Designing a minibinder for otoconin-22

The target is otoconin-22, a phospholipase A2 homolog from Xenopus laevis.

Target sequence: TPAQFDEMIKVTTIIYGLANFSDYGCHCGLNNQGMPVDDIDWCCHSQDCCYNKAEMSGCNPVTQTYRFYVEEQKKVECMKASNRCEKMICECDEKAANCFRKELEDYNIYFRNFSSLGACRGPRPFC

Starting binder sequence: SLSPEERRRIARILDNNIRQQVDFIRRAPSPAHAAAERAKFIRRASEVFKVSPDSLRRAIDLLLQ

Co-folded model of the target and the binder:
Amino acid sequence: TPAQFDEMIKVTTIIYGLANFSDYGCHCGLNNQGMPVDDIDWCCHSQDCCYNKAEMSGCNPVTQTYRFYVEEQKKVECMKASNRCEKMICECDEKAANCFRKELEDYNIYFRNFSSLGACRGPRPFC
Amino acid sequence: SLSPEERRRIARILDNNIRQQVDFIRRAPSPAHAAAERAKFIRRASEVFKVSPDSLRRAIDLLLQ
């Protein structure tokens, strides 16, 4: 769920929770139009693709709960899944959180609320 | 709490954003646009990086001279 993803992001990025990524660029949050604006936004595009695949399998990223643990160097790992939906959603979030941690140096304040400026135009990349 | 390495990483990210804001101010299409975007930047960066607006103003002004 978003609550577990928020915890994951706080661990992997330290000060950045879901609020700092929930409306960023063109693909972080509810918007999914246009080209991703940077590598962080590409992380979000990939998460959108991952969620779409899980939804096609009958899973719901909004309601599916999971558990994770933290390894050394703030790396997260999904706990043993009790079902397919738990595994799929947790893996989507794990990949996104690790992607954010990798690309964190490029976090750009200008891309917060970027989609509300109408700048997310044109076709979005395929998954 | 944050380690010294984590604090240095956050400082680099903040510095990158401050320098981008200075570049934006220099290239802005009008002084009014620059002022509006500067105000938005200070508010947002203060929230994200947990630094005072006054510290941000001083850093921007120093780089603009």

All structures and binding effects described here are computed rather than measured.

Round 1. A45L enlarges Ala45, which sits in the binder's second helix and grazes target Ile109. True or false: the variant and its parent sequence, the starting binder, are predicted to bind about equally? Result: False; predicted binding is worse. No reliable bound arrangement emerges, perhaps because leucine needs more room than this spot offers.

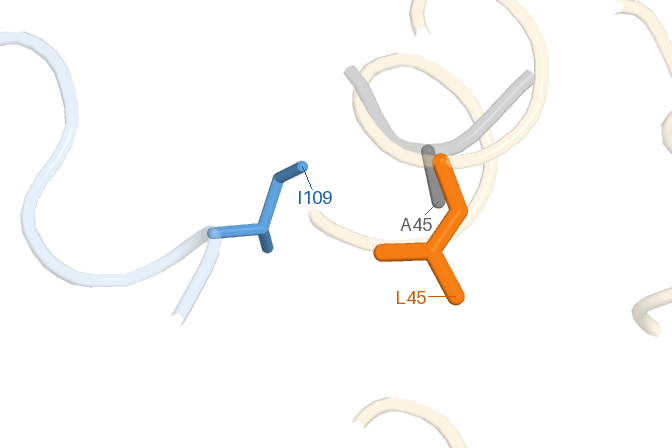
A45L beside target Ile109, with the old side chain in gray, the new one in orange and the target in blue. The close-ups each come from a single predicted structure, whose polar contacts are dashed; the discussion ignores those that don't recur across predictions.

Round 2. Ile10, in the binder's first helix, rests against target Ile15. Does I10E strengthen or weaken the predicted complex? Result: Neither, and the parent sequence stays. Glutamate still meets Ile15, presumably through its carbon stem, and added contacts from binder Leu2, Asn16 and Asn17 bring no net gain.

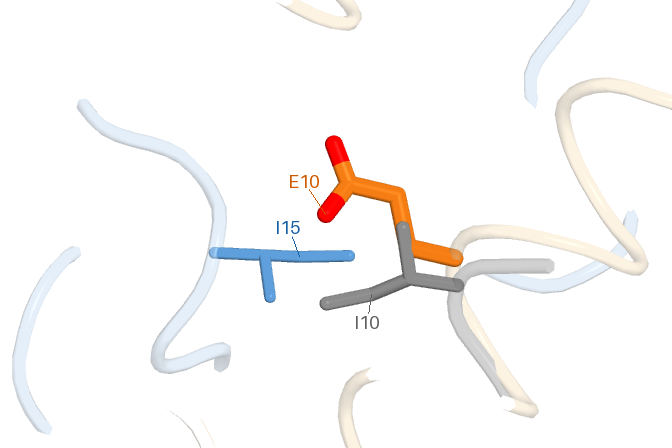
I10E beside target Ile15.

Round 3. R9G+I10E+N17T+Q20Y alters the first helix. Binder Arg9 contacts target Arg101 and Glu105, Ile10 touches target Ile15, Asn17 hydrogen-bonds to the target backbone, and Gln20 bonds to target Asn108. Is the interaction likely to be reinforced? Result: No, it is predicted to be undermined. The binder's placement becomes uncertain; lost polar contacts may contribute, but no single change can be blamed.

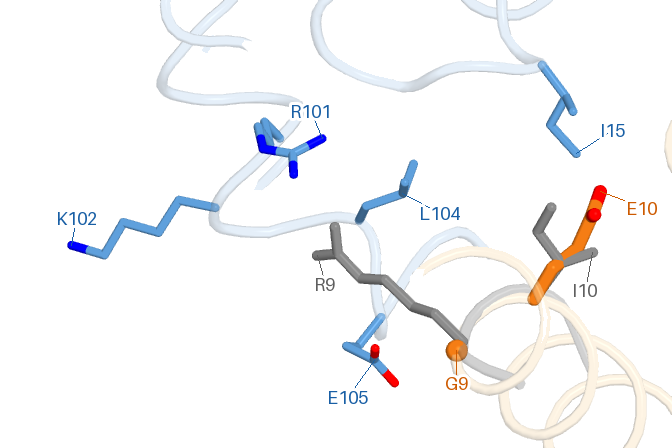
R9G and I10E, overlaid on the parent's pose, near target Ile15, Arg101 and Glu105.

Round 4. N17D changes only binder Asn17, which hydrogen-bonds to the backbone of target Tyr107 and Ile109. True or false: predicted binding stays about the same? Result: False; it is predicted to worsen, with no convincing docked structure. Asparagine's amide can donate hydrogen bonds while charged aspartate cannot, which probably matters against this backbone.

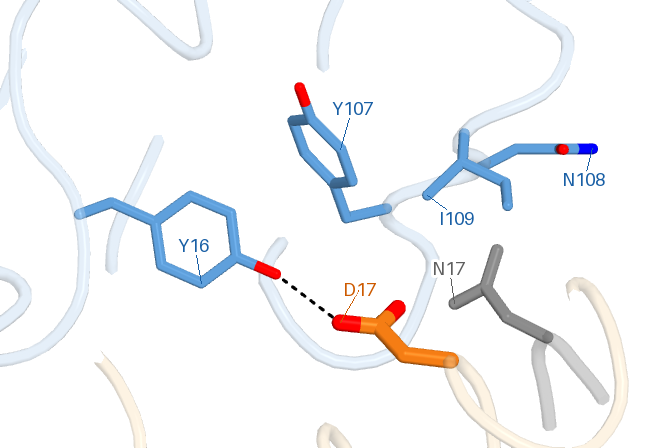
N17D with target Tyr16, Tyr107, Asn108 and Ile109.

Round 5. Arg12, in the binder's first helix, forms a salt bridge with target Glu105. Does R12D strengthen or weaken the modelled complex? Result: It weakens it, leaving the binding geometry unresolved. Losing arginine's pairing is the likely cause, possibly compounded by repulsion between two acids.

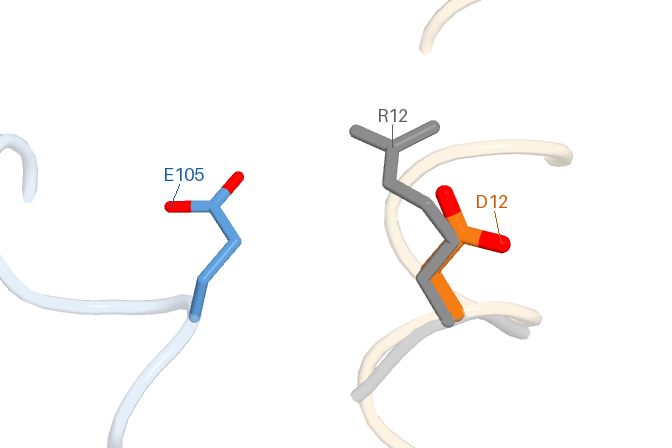
R12D beside target Glu105.

Round 6. L2I+E6I+N17D+E37N spans the opening loop and both helices. Binder Leu2 and Glu6 touch target Ile14, Glu6 pairs with target Lys74, Asn17 holds the target backbone, and Glu37 brushes target Tyr110. Are these changes likely to reinforce the interaction? Result: No, they are expected to undermine it. There is no dependable structure to inspect, but N17D hurts alone and could be explanation enough.

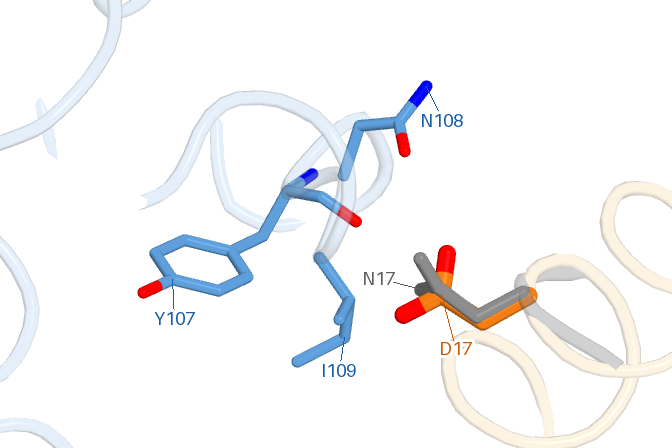
N17D, overlaid on the parent's pose, with target Tyr107, Asn108 and Ile109.

Round 7. R12K puts lysine in place of the binder arginine that pairs with target Glu105. True or false: variant and parent sequence are predicted to bind about equally? Result: False; the variant is predicted to bind worse and cannot be placed reliably. Positive charge alone seems insufficient, so arginine's reach and broad hydrogen-bonding head may matter.

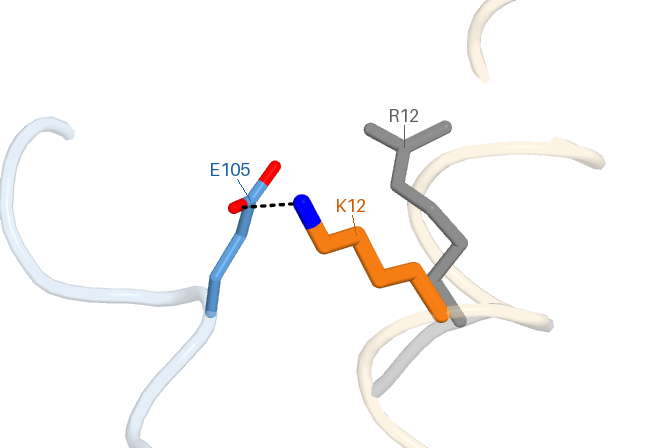
R12K beside target Glu105.

Round 8. Binder Arg9 and Arg12 pair with target Glu105, Ile10 meets target Ile15, and Asn17 bonds to the target backbone. Does R9H+I10Y+R12K+N17Q strengthen or weaken the predicted complex? Result: It weakens it, and the starting binder remains the parent sequence. No clear binding mode appears. R12K is already harmful alone, and the other effects cannot be separated.

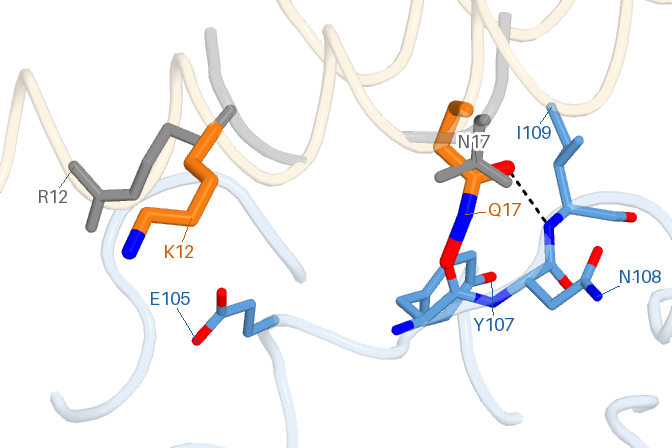
N17Q and R12K with target Glu105, Tyr107, Asn108 and Ile109.

Round 9. Lys50 lies in a binder loop and makes no lasting contact with the target. Is K50Q likely to reinforce the interaction? Result: Yes, predicted binding improves, and K50Q joins the parent sequence. Glutamine has no consistent partner either, so the contacts do not explain the gain.

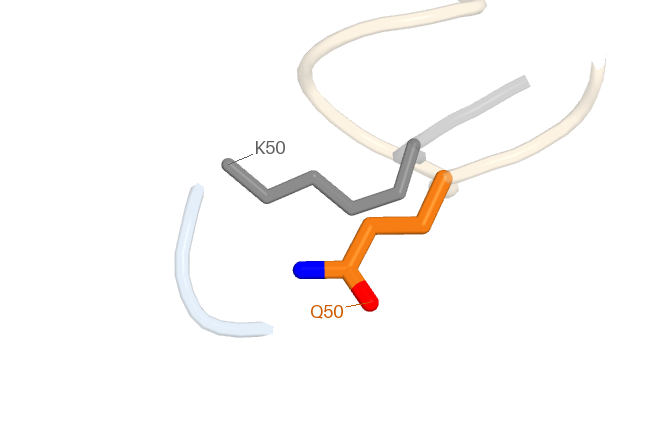
K50Q, with no target residue close enough to be drawn.

Round 10. R44V replaces Arg44, a second-helix binder residue lying against target Ile109. True or false: predicted binding is about unchanged? Result: False; the variant is predicted to bind better and is carried forward. Val44 touches target Ile109 and Arg112, and binder Ala45 settles against Ile109. A compact nonpolar group probably fits here, and removing a positive charge near Arg112 may help.

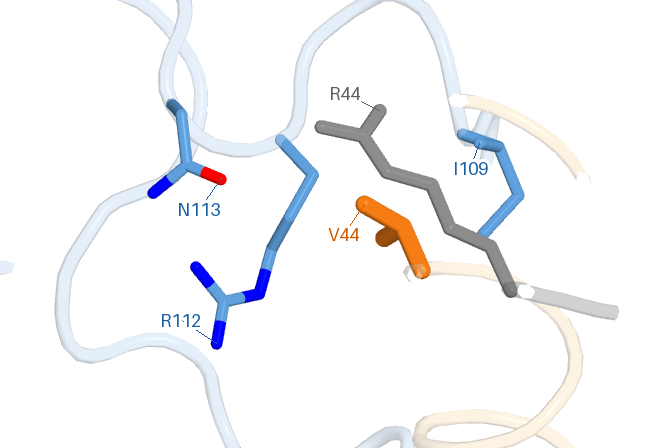
R44V with target Ile109, Arg112 and Asn113.

Round 11. Binder Glu6 and Ile10 cover target Ile14, also reaching target Lys74 and Ile15 respectively, while binder Phe41 and Val48 meet target Ile109. Does E6Y+I10V+F41W+V48I strengthen or weaken the modelled complex? Result: It weakens it greatly. Tyr6 gains a backbone hydrogen bond to target Thr13, but the Lys74 salt bridge disappears, Val10 misses Ile14, and the previous round's new contacts vanish. These losses plausibly add up.

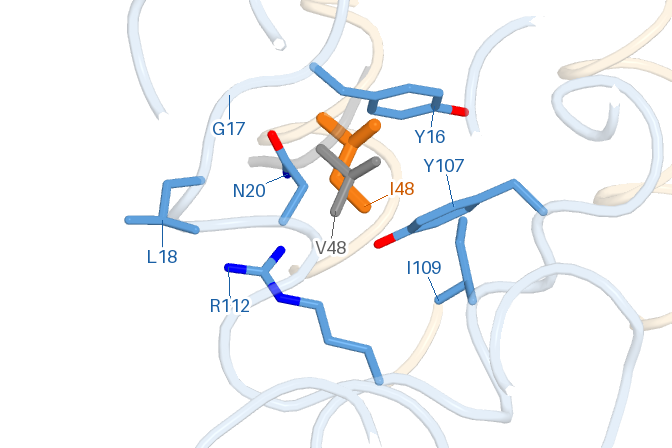
V48I with target Tyr16, Asn20, Tyr107, Ile109 and Arg112.

Round 12. Binder Arg9 forms a salt bridge with target Glu105, touches target Ile14 and Leu104, and bonds to the backbone of target Arg101. Is R9Y likely to reinforce the interaction? Result: Yes, computed binding improves, and the change is kept. Tyr9 lies against all four residues and hydrogen-bonds to Arg101 and the Glu105 backbone, while binder Leu2 gains contact with target Ile14 and Ile15. A neutral ring may suit this partly greasy site better than a positive charge beside Arg101.

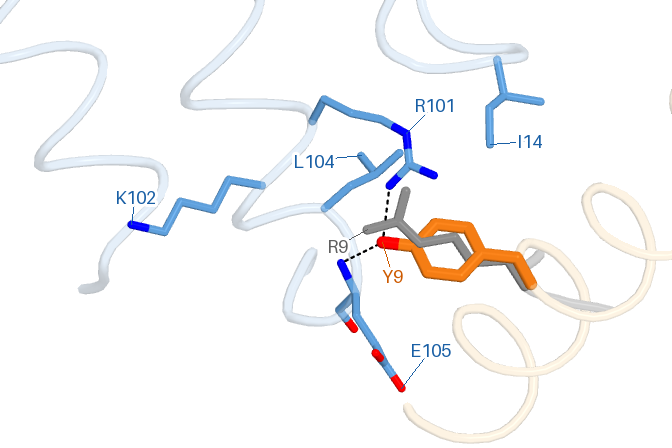
R9Y with target Ile14, Arg101, Leu104 and Glu105.

Round 13. I13F replaces Ile13, in the binder's first helix, which nestles against target Leu104 and Glu105. True or false: variant and parent sequence are expected to bind about equally? Result: False; predicted binding is far worse, with no trustworthy placement. The rigid ring is probably too bulky for this spot.

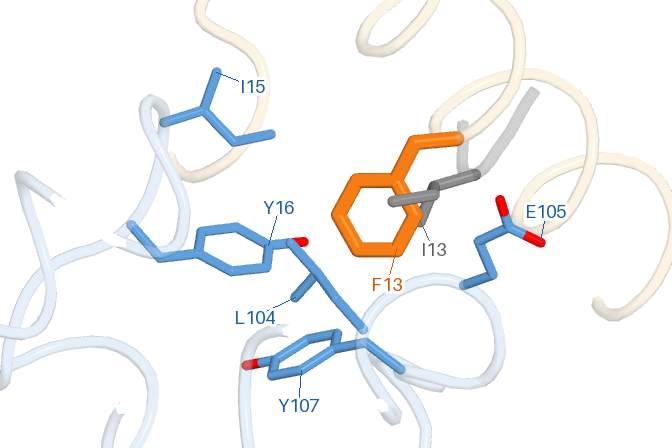
I13F with target Ile15, Tyr16, Leu104, Glu105 and Tyr107.

Round 14. Binder Leu2 and Ile10 cover target Ile14 and Ile15, Glu6 pairs with target Lys74, and Phe41 touches target Ile109. Does L2I+E6R+I10V+F41M strengthen or weaken the predicted complex? Result: It weakens it sharply. Met41 keeps its partner, but Ile2 disengages, Val10 loses Ile14, Arg6 cannot pair with Lys74, and binder Tyr9 sheds contacts. New interactions, including a salt bridge from binder Glu47 to target Arg112, apparently cannot compensate.

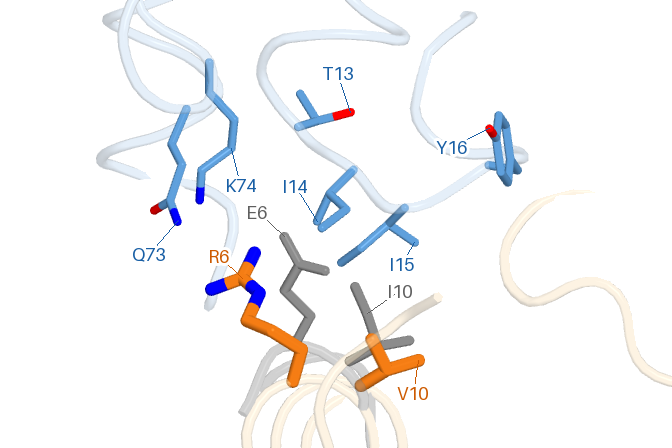
E6R and I10V with target Ile14, Ile15 and Lys74.

Round 15. Binder Ile10 touches target Ile14 and Ile15, Asn16 skims target Glu105, Phe24 currently lacks a stable partner, and Val48 meets target Tyr16, Tyr107 and Ile109. Is I10L+N16K+F24R+V48I likely to reinforce the interaction? Result: Yes, predicted binding improves, and all four changes enter the parent sequence. Leu10 keeps both partners, while Lys16 bonds to the Glu105 backbone and forms a salt bridge with target Asp106. Arg24 reaches target Tyr110, and Ile48 trades Ile109 for target Asn20. Together these gains seem to outweigh the losses, which include the hydrogen bond from binder Gln20 to target Asn108.

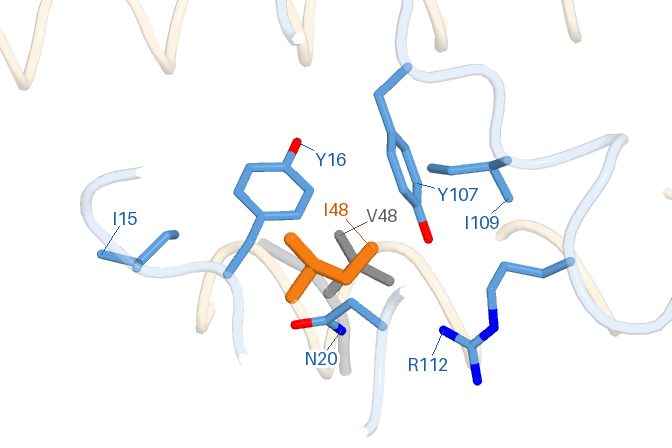
V48I with target Tyr16, Asn20, Tyr107 and Ile109.

Round 16. Q20T shortens binder Gln20, which now only grazes target Asn108. True or false: predicted binding stays about the same? Result: True, and the parent sequence is retained. Threonine's contact is just as marginal, suggesting that this position now contributes little.

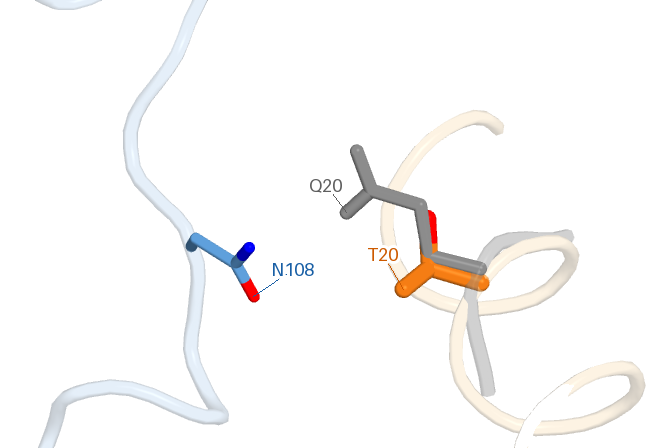
Q20T beside target Asn108.

Round 17. Binder Leu2 touches target Ile15, Glu6 and Arg12 pair with target Lys74 and Glu105 respectively, and Ile13 rests on target Leu104 and Glu105. Does L2I+E6Q+R12Y+I13H strengthen or weaken the modelled complex? Result: It weakens it severely, and no credible bound structure remains. Removing both salt bridges while putting a ring at position 13 is a plausible cause.

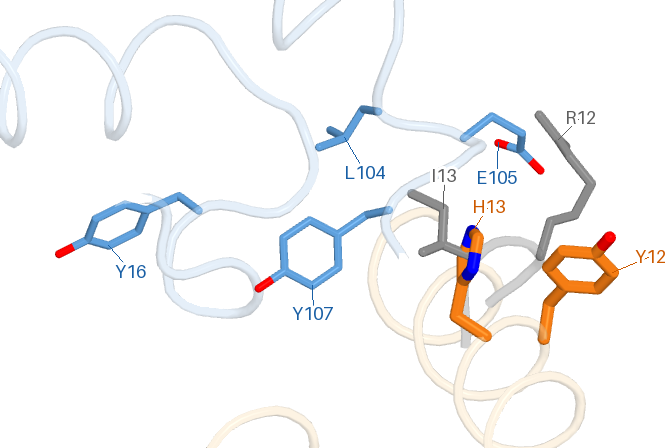
I13H and R12Y with target Tyr16, Leu104, Glu105 and Tyr107.

The best design comes from round 15 and carries R9Y+I10L+N16K+F24R+R44V+V48I+K50Q. It is predicted to bind far better than the starting binder, with a confidently modelled interface.

Final sequence: SLSPEERRYLARILDKNIRQQVDRIRRAPSPAHAAAERAKFIRVASEIFQVSPDSLRRAIDLLLQ

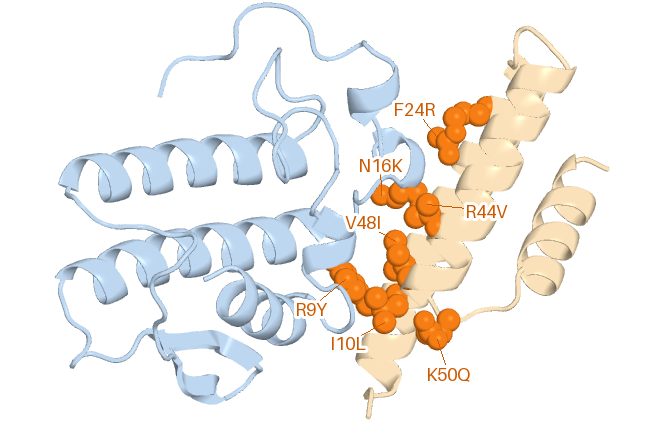
The final complex, with the target in pale blue, the binder in pale orange and side chains that differ from the start as orange spheres.

What does otoconin-22 want from a binder? The predictions favor a first helix closely matched to the target stretch from Arg101 to Ile109. That means tyrosine at binder position 9 for packing and hydrogen bonds, arginine at 12 for target Glu105, isoleucine at 13 against target Leu104, and asparagine at 17 for the target backbone. Binder Glu6 and Lys16 add salt bridges to target Lys74 and Asp106, though neither is tested alone.

Around this core, the predictions favor nonpolar side chains. Binder Leu10 covers target Ile14 and Ile15, binder Phe41 and a compact Val44 meet target Ile109, and binder Ile48 lies against target Tyr16 and Tyr107. Of these, only Val44 shows a benefit in isolation, and position 10 also tolerates glutamate. Glutamine is preferred to lysine at binder position 50 for reasons that remain unclear. The changes to avoid in the binder are extra bulk at 13 or 45, an acid at 17, and replacing Arg12, even with lysine.